The target is UPF0235 protein A3F66_03150, from a candidate division TM6 bacterium: MPIILDIKVFPNSGKQEFKIDNDQLKCYLKSSPEKGKANQELIKMLSKQLNLGQFNFSILSGMTTRLKKVRVNTDLSLDEVLKRLNGAL

The starting binder is an antibody Fv: VH: QVQLVQSGAEVKKTGSSVKVSCKASGYTFTNFAMHWVRQAPGQALEWMGHFYTSSGGAKYNDKFKGRVTLTVDRSMSTAYMELSSLRSEDTAMYYCKTERSKGDYWGQGTMVTVSS VL: DIVMTQSPDSLAVSLGERATINCKSSQSLYSSIVGEYVLTWYQQKPGQPPKLLIYWASKRASGVPDRFSGSGSGTDFTLTISSLQAEDVAVYYCQNDNYRSRTFGQGTKVEIK

Here is the predicted structure of the unmutated complex.
């Protein structure tokens, strides 16, 4: 099974945080919603939290929307990925 | 080749505990959560919980909370499931399994028989 | 907990004929984290652990013959074996595979008529 995540992005939030809330993976980030800026910050945040180089992440859909589908090239299981992003699982 | 090898069958008395081991090989142990699933004879499968092998900690099915303890030994690539205060209805085949992006792998099963 | 109900409990099908197994969940299996219906199908033969057949309602696992297909959405799902083979005699389980809750159907035994 591939690791593909649907992430709801909240730009202009004043913080950088992943949260699982109401069974939805949310990403609060600081960048404006302008095309490219929020996407770049999302990839950087994922790279940091999962300890993976940025080339391991591809935005498959939602390039210009808040709901983004992101492919993660990793040997980690989904359970391990979600644990690292949310911390409290 | 991915392989999960479990410890041998156990016969236990009610009120005692059992600890089943699951030794993993053929993959990076810390990349995948280890799940435990049981199946009473002639019954459906039942998820017991899983252990986050890299980050640590476990998540349990509430039905077993307080009686199940999941642990790992990373140096031996081995997961453990301990079930305490055994009851006759705990008689079952106990499986370890991984969850992978490219498929599941299951241990061969460990039969635990609980009698008074 | 999400209750998974399979039908029928047992099914006898002639070799080469179509076998159809239904699975109904008490709640939608849509995961807003993976963007898919997290419904999994397993095959279990006597004396063996379960084998993964289908994940995300319709995706065949690696090495699974294309006579196995999954379909459905929401709460209603189907496993189809388009041409039953002798080696397909087994018990089939559906599973809610949500990371927060993992529950199995009661199983459907498939036999040769």
């Amino acid at each position: 099974m591939p690791i593909i995540l649907d992430i709801k992005v909240f730009p202009n939030s004043g913080k950088q945080e992943f949260k699982i809330d109401n069974d939805q993976l949310k990403c609060y980030l600081k960048s404006s919603p302008e095309k490219g800026k929020a996407n770049q910050e999302l990839i950087k945040m994922l790279s940091k939290q999962l300890n993976l180089g940025q080339f391991n992440f591809s935005i498959l859909s939602g390039m210009t929307t808040r709901l983004k589908k992101v492919r993660v090239n990793t040997d980690l299981s989904l359970d391990e990925v979600l644990k690292r992003l949310n911390g409290a699982l | 080749q991915v392989q999960l090898v479990q410890s041998g069958a156990e016969v236990k008395k009610t009120g005692s505990s059992v600890k089943v081991s699951c030794k993993a090989s053929g993959y990076t142990f810390t990349n995948f959560a280890m799940h435990w699933v049981r199946q009473a004879p002639g019954q459906a499968l039942e998820w017991m919980g899983h252990f986050y092998t890299s980050s640590g900690g476990a998540k349990y099915n509430d039905k077993f909370k307080g009686r199940v303890t999941l642990t790992v030994d990373r140096s031996m690539s081995t997961a453990y499931m301990e079930l305490s205060s055994l009851r006759s209805e705990d008689t079952a085949m106990y499986y370890c399994k991984t969850e992978r992006s490219k498929g599941d792998y299951w241990g061969q099963g460990t039969m635990v028989t609980v009698s008074s | 907990d999400i209750v998974m109900t399979q039908s029928p409990d047992s099914l006898a099908v002639s070799l080469g004929e179509r076998a159809t197994i239904n699975c109904k969940s008490s709640q939608s299996l849509y995961s807003s984290i993976v963007g898919e219906y997290v419904l999994t199908w397993y095959q279990q033969k006597p004396g063996q652990p379960p084998k993964l057949l289908i994940y995300w309602a319709s995706k065949r696992a690696s090495g699974v013959p294309d006579r196995f297909s999954g379909s459905g959405s929401g709460t209603d799902f189907t496993l189809t074996i388009s041409s039953l083979q002798a080696e397909d005699v087994a018990v089939y389980y559906c599973q809610n595979d949500n990371y927060r809750s993992r529950t199995f159907g009661q199983g459907t035994k498939v036999e040769i008529k």

The site has two parts. VH mostly meets a loop and helix running from the target's Asp75 to Arg84, while VL reaches a patch that includes Asp6, Ile20, Asp23 and Leu82. Both chains touch Asp79.

Binder residues are marked VH or VL, unmarked residues are the target's, and numbering is sequential along each chain. All structures and binding effects here are predicted; none are measured. Each variant is built on the best design so far, the incumbent, and replaces it only by improving on it.

## Variant 1: VH 32

VH p.Phe32His changes a CDR-H1 ring lying against Asp75 and Ser77. The predicted verdict is beneficial, making this the incumbent. Histidine keeps both contacts and adds a hydrogen bond to the Asp75 backbone, so a polar ring seems to suit this loop.

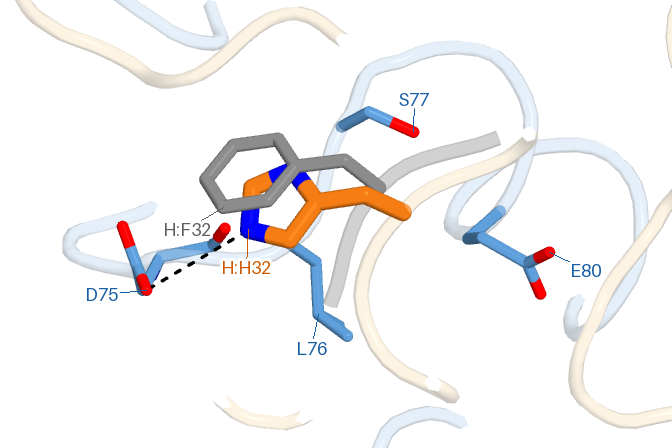
VH p.Phe32His near Asp75 and Ser77, with the old side chain gray, the new one orange and target residues blue. Only one of the repeated predictions is pictured each time, with dashes for its possible hydrogen bonds; the text follows the consensus of the predictions, so the two can differ.

## Variant 2: VH 31

VH p.Asn31Asp alters a residue that touches Leu76 and shares a backbone hydrogen bond with Ser77. Afterward, the modelled binder holds on about as tightly as the incumbent. Both contacts survive, plausibly because the shape is similar and the bond needs no side chain.

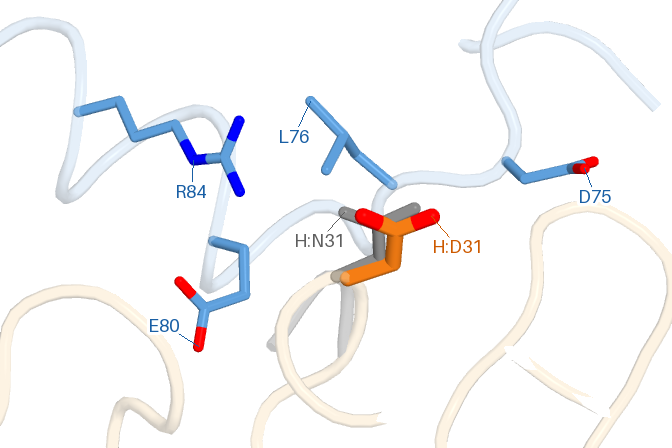
VH p.Asn31Asp beside Asp75 and Leu76.

## Variant 3: VH 52 and 101, VL 56

VH p.Tyr52Glu + VH p.Ser101Leu + VL p.Trp56Met replaces a CDR-H2 ring resting on Asp79 and Lys83, plus residues that graze Met1 and Ile4, respectively. This variant is expected to bind far less strongly. No reliable pose emerges. Glutamate may repel Asp79, but the three effects cannot be separated.

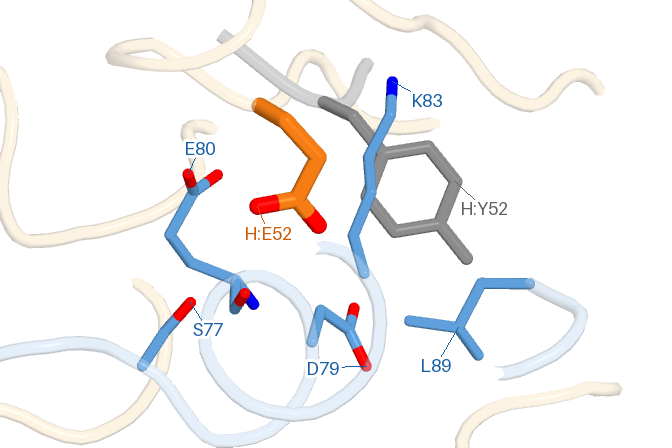
VH p.Tyr52Glu with Asp79, Glu80 and Lys83.

## Variant 4: VH 52

VH p.Tyr52Lys changes only that ring over Asp79 and Lys83. The computed verdict is strongly detrimental, and the binder's placement is uncertain. A positive charge near Asp79 apparently cannot replace the ring's broad packing surface.

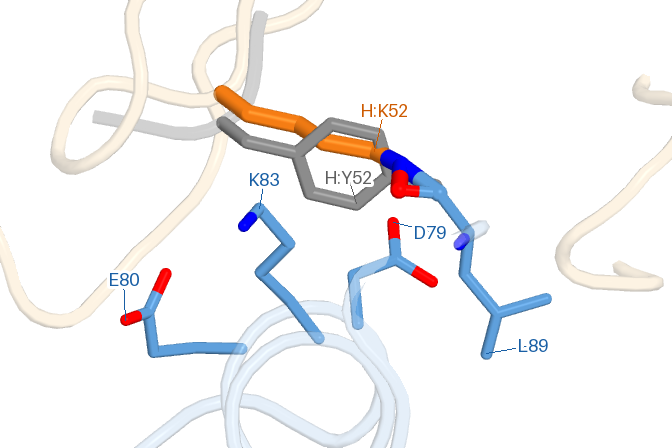
VH p.Tyr52Lys with Asp79 and Lys83.

## Variant 5: VH 52 and 103, VL 99

VH p.Tyr52Leu + VH p.Gly103Met + VL p.Tyr99Arg changes the same ring, a glycine with no lasting target contact, and a CDR-L3 tyrosine against Leu82. The predicted hold is looser than the incumbent's.

VH Leu52 still touches Asp79 and Lys83, VH Met103 finds no steady partner, and VL Arg99 keeps Leu82 while forming a salt bridge with Asp79. VH His50 also bonds to Asp79, but VH His32 loses Ser77, and VH Ala33 loses both Ser77 and Asp79. The CDR-H1 losses may outweigh the gains.

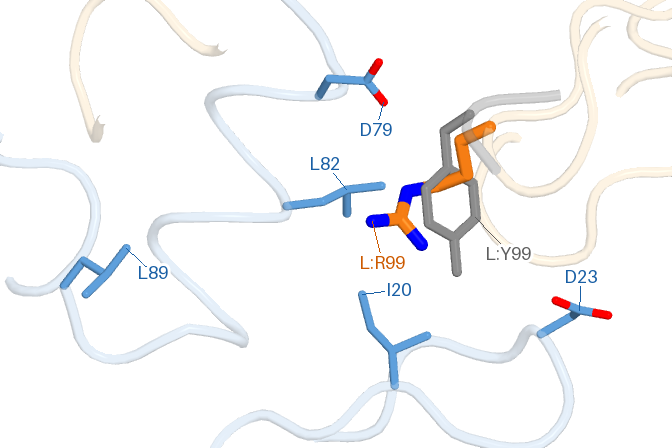
VL p.Tyr99Arg near Asp79 and Leu82.

## Variant 6: VH 101

VH p.Ser101Asn enlarges a CDR-H3 residue that only brushes Met1. By prediction, this variant probably binds about as strongly as the incumbent. Asparagine settles against Ser77, a contact that seems to add little.

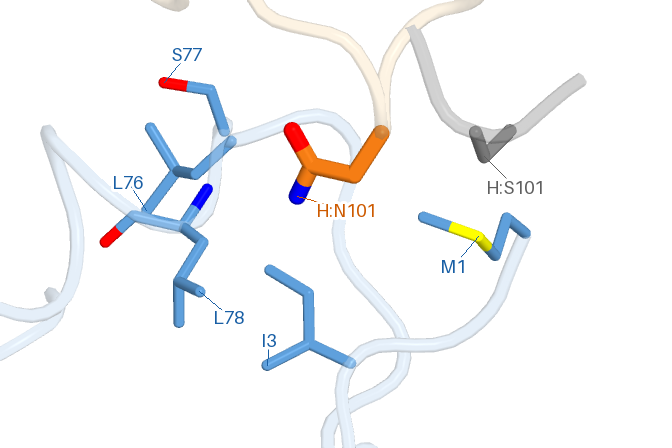
VH p.Ser101Asn near Met1 and Ser77, with the old binder overlaid on the new pose.

## Variant 7: VH 31, 52 and 101

VH p.Asn31Asp + VH p.Tyr52Phe + VH p.Ser101Thr revisits the residue at Leu76 and Ser77, the ring at Asp79 and Lys83, and the serine near Met1. The predicted effect is detrimental.

The first two keep their contacts, with phenylalanine adding Leu89. Threonine touches Met1 and Ser77 and bonds to the Leu78 backbone. However, VH Ala33 loses Ser77 and Asp79, and VL Ile33 loses Asp23. These losses or the missing tyrosine hydroxyl could be responsible.

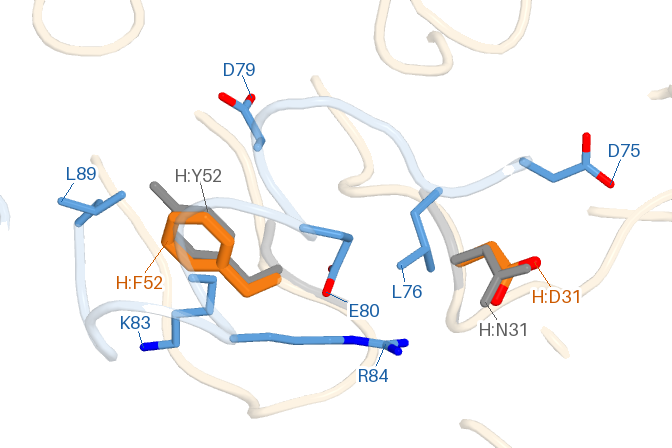
VH p.Asn31Asp + VH p.Tyr52Phe with Leu76, Asp79 and Lys83.

## Variant 8: VL 99

VL p.Tyr99Ala removes the ring next to Leu82. After this mutation, the modelled binder holds on more loosely than the incumbent. Alanine only grazes Asp79, and although VL Ile33 picks up Leu25, lost hydrophobic packing against Leu82 is the likely cost.

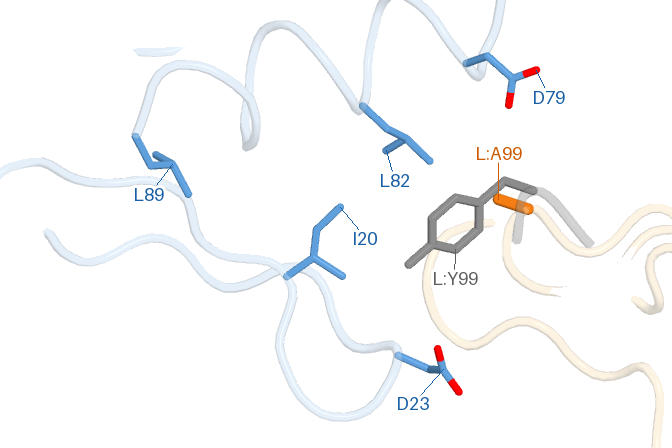
VL p.Tyr99Ala near Asp79 and Leu82.

## Variant 9: VH 52

VH p.Tyr52Asn puts a small amide where the ring covers Asp79 and Lys83. The variant is predicted to bind much less strongly. Only the Lys83 contact remains, suggesting again that this position needs a broad packing surface.

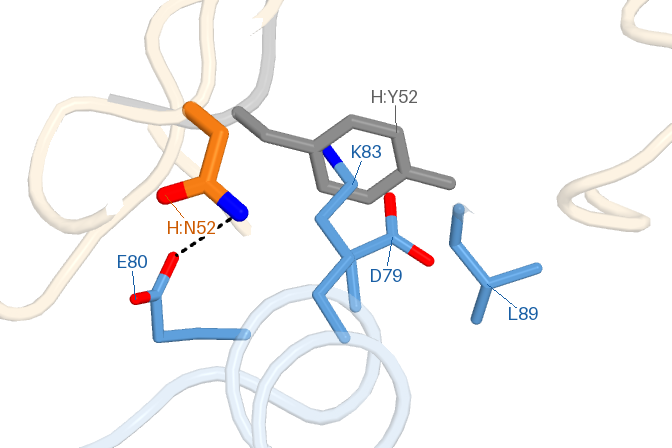
VH p.Tyr52Asn with Asp79 and Lys83.

## Variant 10: VH 55, VL 99 and 102

VH p.Ser55Asn + VL p.Tyr99Asn + VL p.Arg102Lys changes a serine against Lys83, the ring against Leu82, and an arginine salt-bridged to Asp79. The computed verdict is detrimental.

VH Asn55 keeps Lys83, but both new VL side chains make only glancing contact. VH Ala33 also loses Ser77, and VL Ile33 loses Asp23. Losing the ring probably hurts, as in variant 8, and the missing salt bridge may add to it.

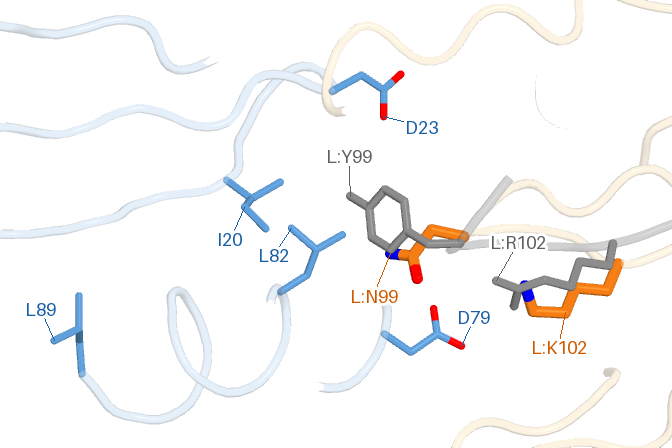
VL p.Tyr99Asn + VL p.Arg102Lys near Asp79 and Leu82.

## Variant 11: VH 102

VH p.Lys102His replaces a CDR-H3 lysine that skims Met1. The binder's expected grip is about as tight as the incumbent's. Histidine rests against Asp75 instead, apparently an even trade.

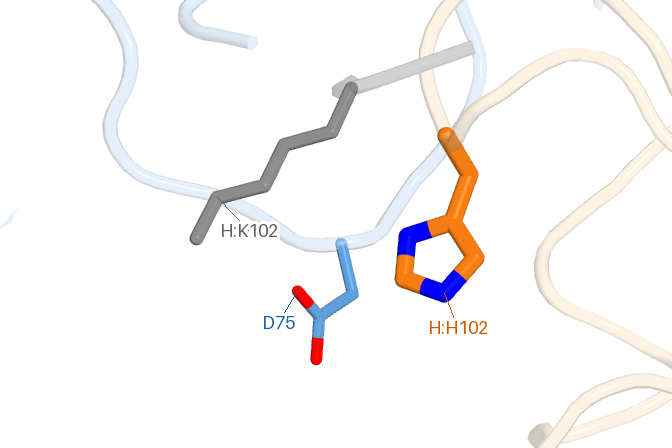
VH p.Lys102His beside Asp75, with the old binder overlaid on the new pose.

## Variant 12: VH 55, VL 33 and 102

VH p.Ser55Gly + VL p.Ile33Leu + VL p.Arg102Leu alters the serine at Lys83, the arginine at Asp79, and a CDR-L1 isoleucine. That isoleucine nestles among Ile20, Asp23, Gln24 and Leu82 and bonds backbone to backbone with Asp6. The variant is predicted to bind less strongly.

VL Leu33 keeps those contacts and adds Leu25, the glycine backbone bonds to Lys83, and CDR-H3 gains contacts. But the Asp79 salt bridge disappears, as do bonds from VH Ala33 to Ser77 and VH Thr53 to Glu80. These polar losses plausibly dominate.

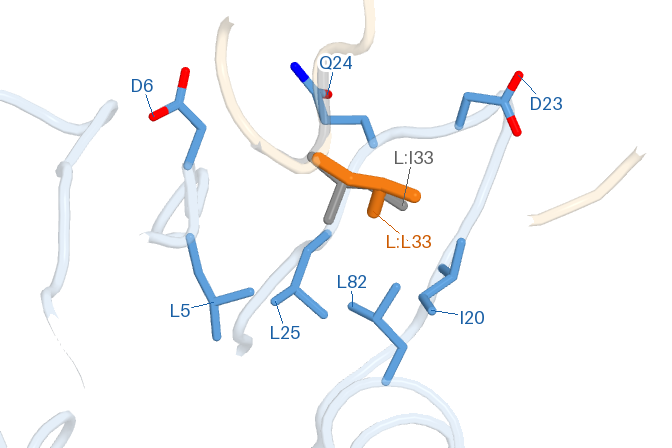
VL p.Ile33Leu among Ile20, Leu25 and Leu82.

## Variant 13: VL 33

VL p.Ile33Arg changes only the isoleucine between Ile20 and Leu82. The predicted verdict is severely detrimental, with no dependable pose. A long, charged side chain probably fits poorly in this partly hydrophobic pocket.

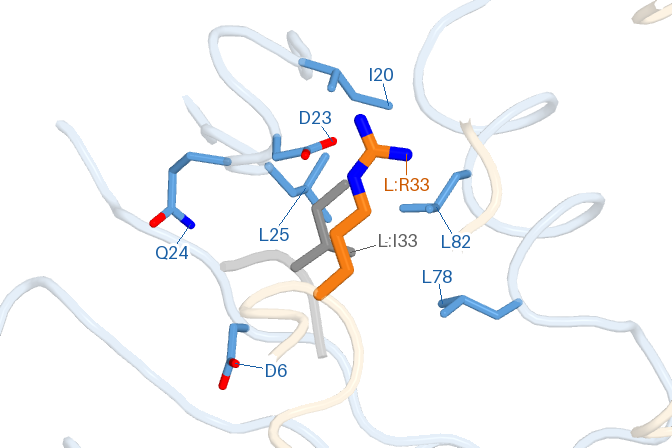
VL p.Ile33Arg with Ile20, Asp23 and Leu82.

## Variant 14: VH 103, VL 33 and 55

VH p.Gly103Val + VL p.Ile33Pro + VL p.Tyr55Ser replaces the unengaged glycine, the pocket isoleucine and a framework tyrosine touching Met1. Afterward, the computed hold is far looser than the incumbent's, and the pose is unresolved. Proline has no backbone NH and could disrupt the pairing with Asp6, though the other mutations may contribute.

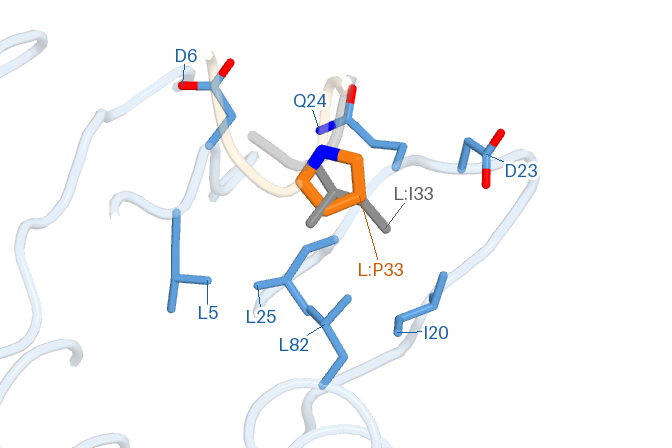
VL p.Ile33Pro with Asp6, Ile20 and Leu82.

## Variant 15: VH 54 and 101, VL 35

VH p.Ser54Tyr + VH p.Ser101Thr + VL p.Gly35Ser changes a serine hydrogen-bonded to Glu80, the serine near Met1, and a glycine just reaching Asp6 and Lys69. This variant is expected to bind more strongly and becomes the incumbent.

Tyrosine lies against Arg84, threonine bonds to the Leu78 backbone, and VL Ser35 bonds to Asp6 and Lys69. Nearby, VL Ser32 bonds to the Asp23 backbone and VL Ile33 gains Leu25, while VH Ala33 loses Asp79 and VL Tyr55 loses Met1. The added packing and hydrogen bonds probably help, but no single mutation can claim the credit.

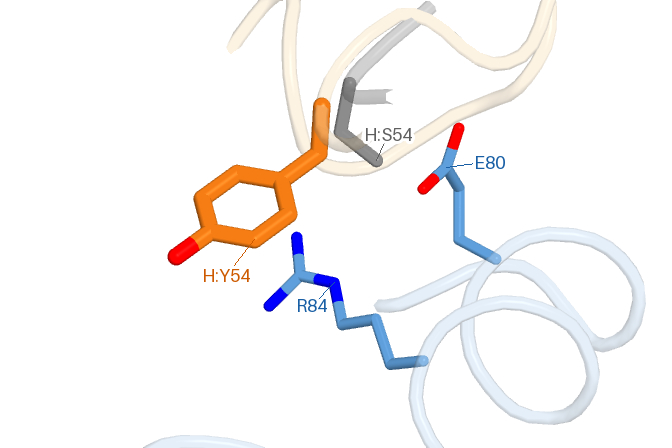
VH p.Ser54Tyr near Glu80 and Arg84.

## Variant 16: VL 31

VL p.Ser31Leu enlarges a CDR-L1 residue with no consistent target contact. The computed verdict is beneficial, so this is the new incumbent. Leucine reaches Asp23, and VH Glu99 gains a bond to the Asp79 backbone. The larger side chain likely covers surface that serine leaves unused.

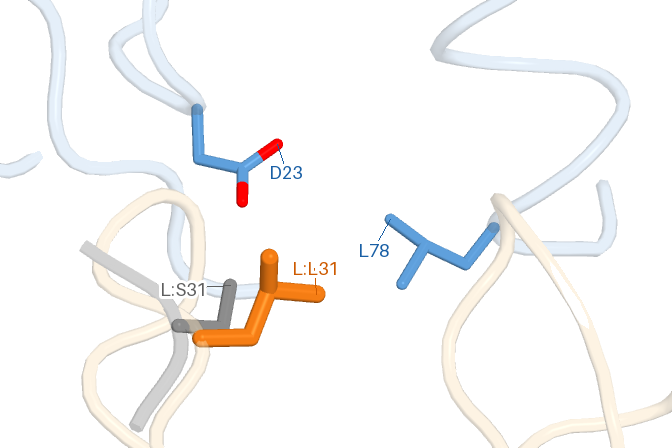
VL p.Ser31Leu near Asp23 and Leu78.

## Variant 17: VH 31

VH p.Asn31Asp returns on this new background, where the asparagine still meets Leu76 and Ser77. The modelled binder holds on about as tightly as the incumbent, which stays. Both contacts persist. VH His32 loses its packing against Asp75 and VH Glu99 its bond to Asp79, apparently at little cost.

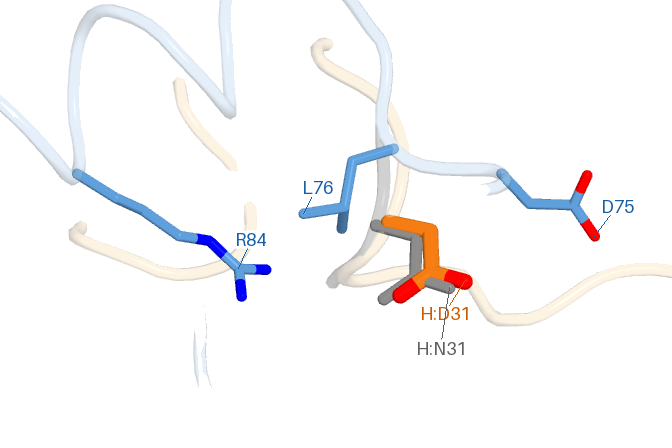
VH p.Asn31Asp with Asp75, Leu76 and Arg84.

## What the target wants

The best design overall is variant 16: VH: QVQLVQSGAEVKKTGSSVKVSCKASGYTFTNHAMHWVRQAPGQALEWMGHFYTYSGGAKYNDKFKGRVTLTVDRSMSTAYMELSSLRSEDTAMYYCKTERTKGDYWGQGTMVTVSS VL: DIVMTQSPDSLAVSLGERATINCKSSQSLYLSIVSEYVLTWYQQKPGQPPKLLIYWASKRASGVPDRFSGSGSGTDFTLTISSLQAEDVAVYYCQNDNYRSRTFGQGTKVEIK

It carries VH p.Phe32His + VH p.Ser54Tyr + VH p.Ser101Thr + VL p.Ser31Leu + VL p.Gly35Ser. Its interface is confidently modelled, and its predicted binding is far better than the starting design's.

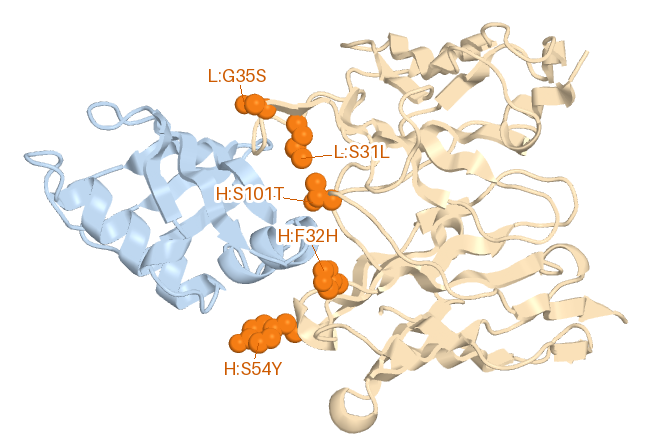
The final complex, with the target pale blue, the binder pale orange and side chains that differ from the start as orange spheres.

The predictions favor three packing anchors: VH Tyr52 across Asp79 and Lys83, an aliphatic side chain such as VL Ile33 between Ile20 and Leu82, and VL Tyr99 against Leu82. Around them, they favor a hydrogen-bonding ring at VH 32 beside Asp75 and leucine at VL 31 beside Asp23. VH Tyr54, VH Thr101 and VL Ser35 are supported only as a set, and the threonine's bond to Leu78 is absent from the final model. The salt bridge from VL Arg102 to Asp79 looks worth keeping, though that evidence comes from combined mutations.

The single swaps at VH 31, 101 and 102 make little predicted difference. The changes to avoid, by these predictions, are charged or small polar residues at VH 52, arginine and probably proline at VL 33, and a small side chain at VL 99.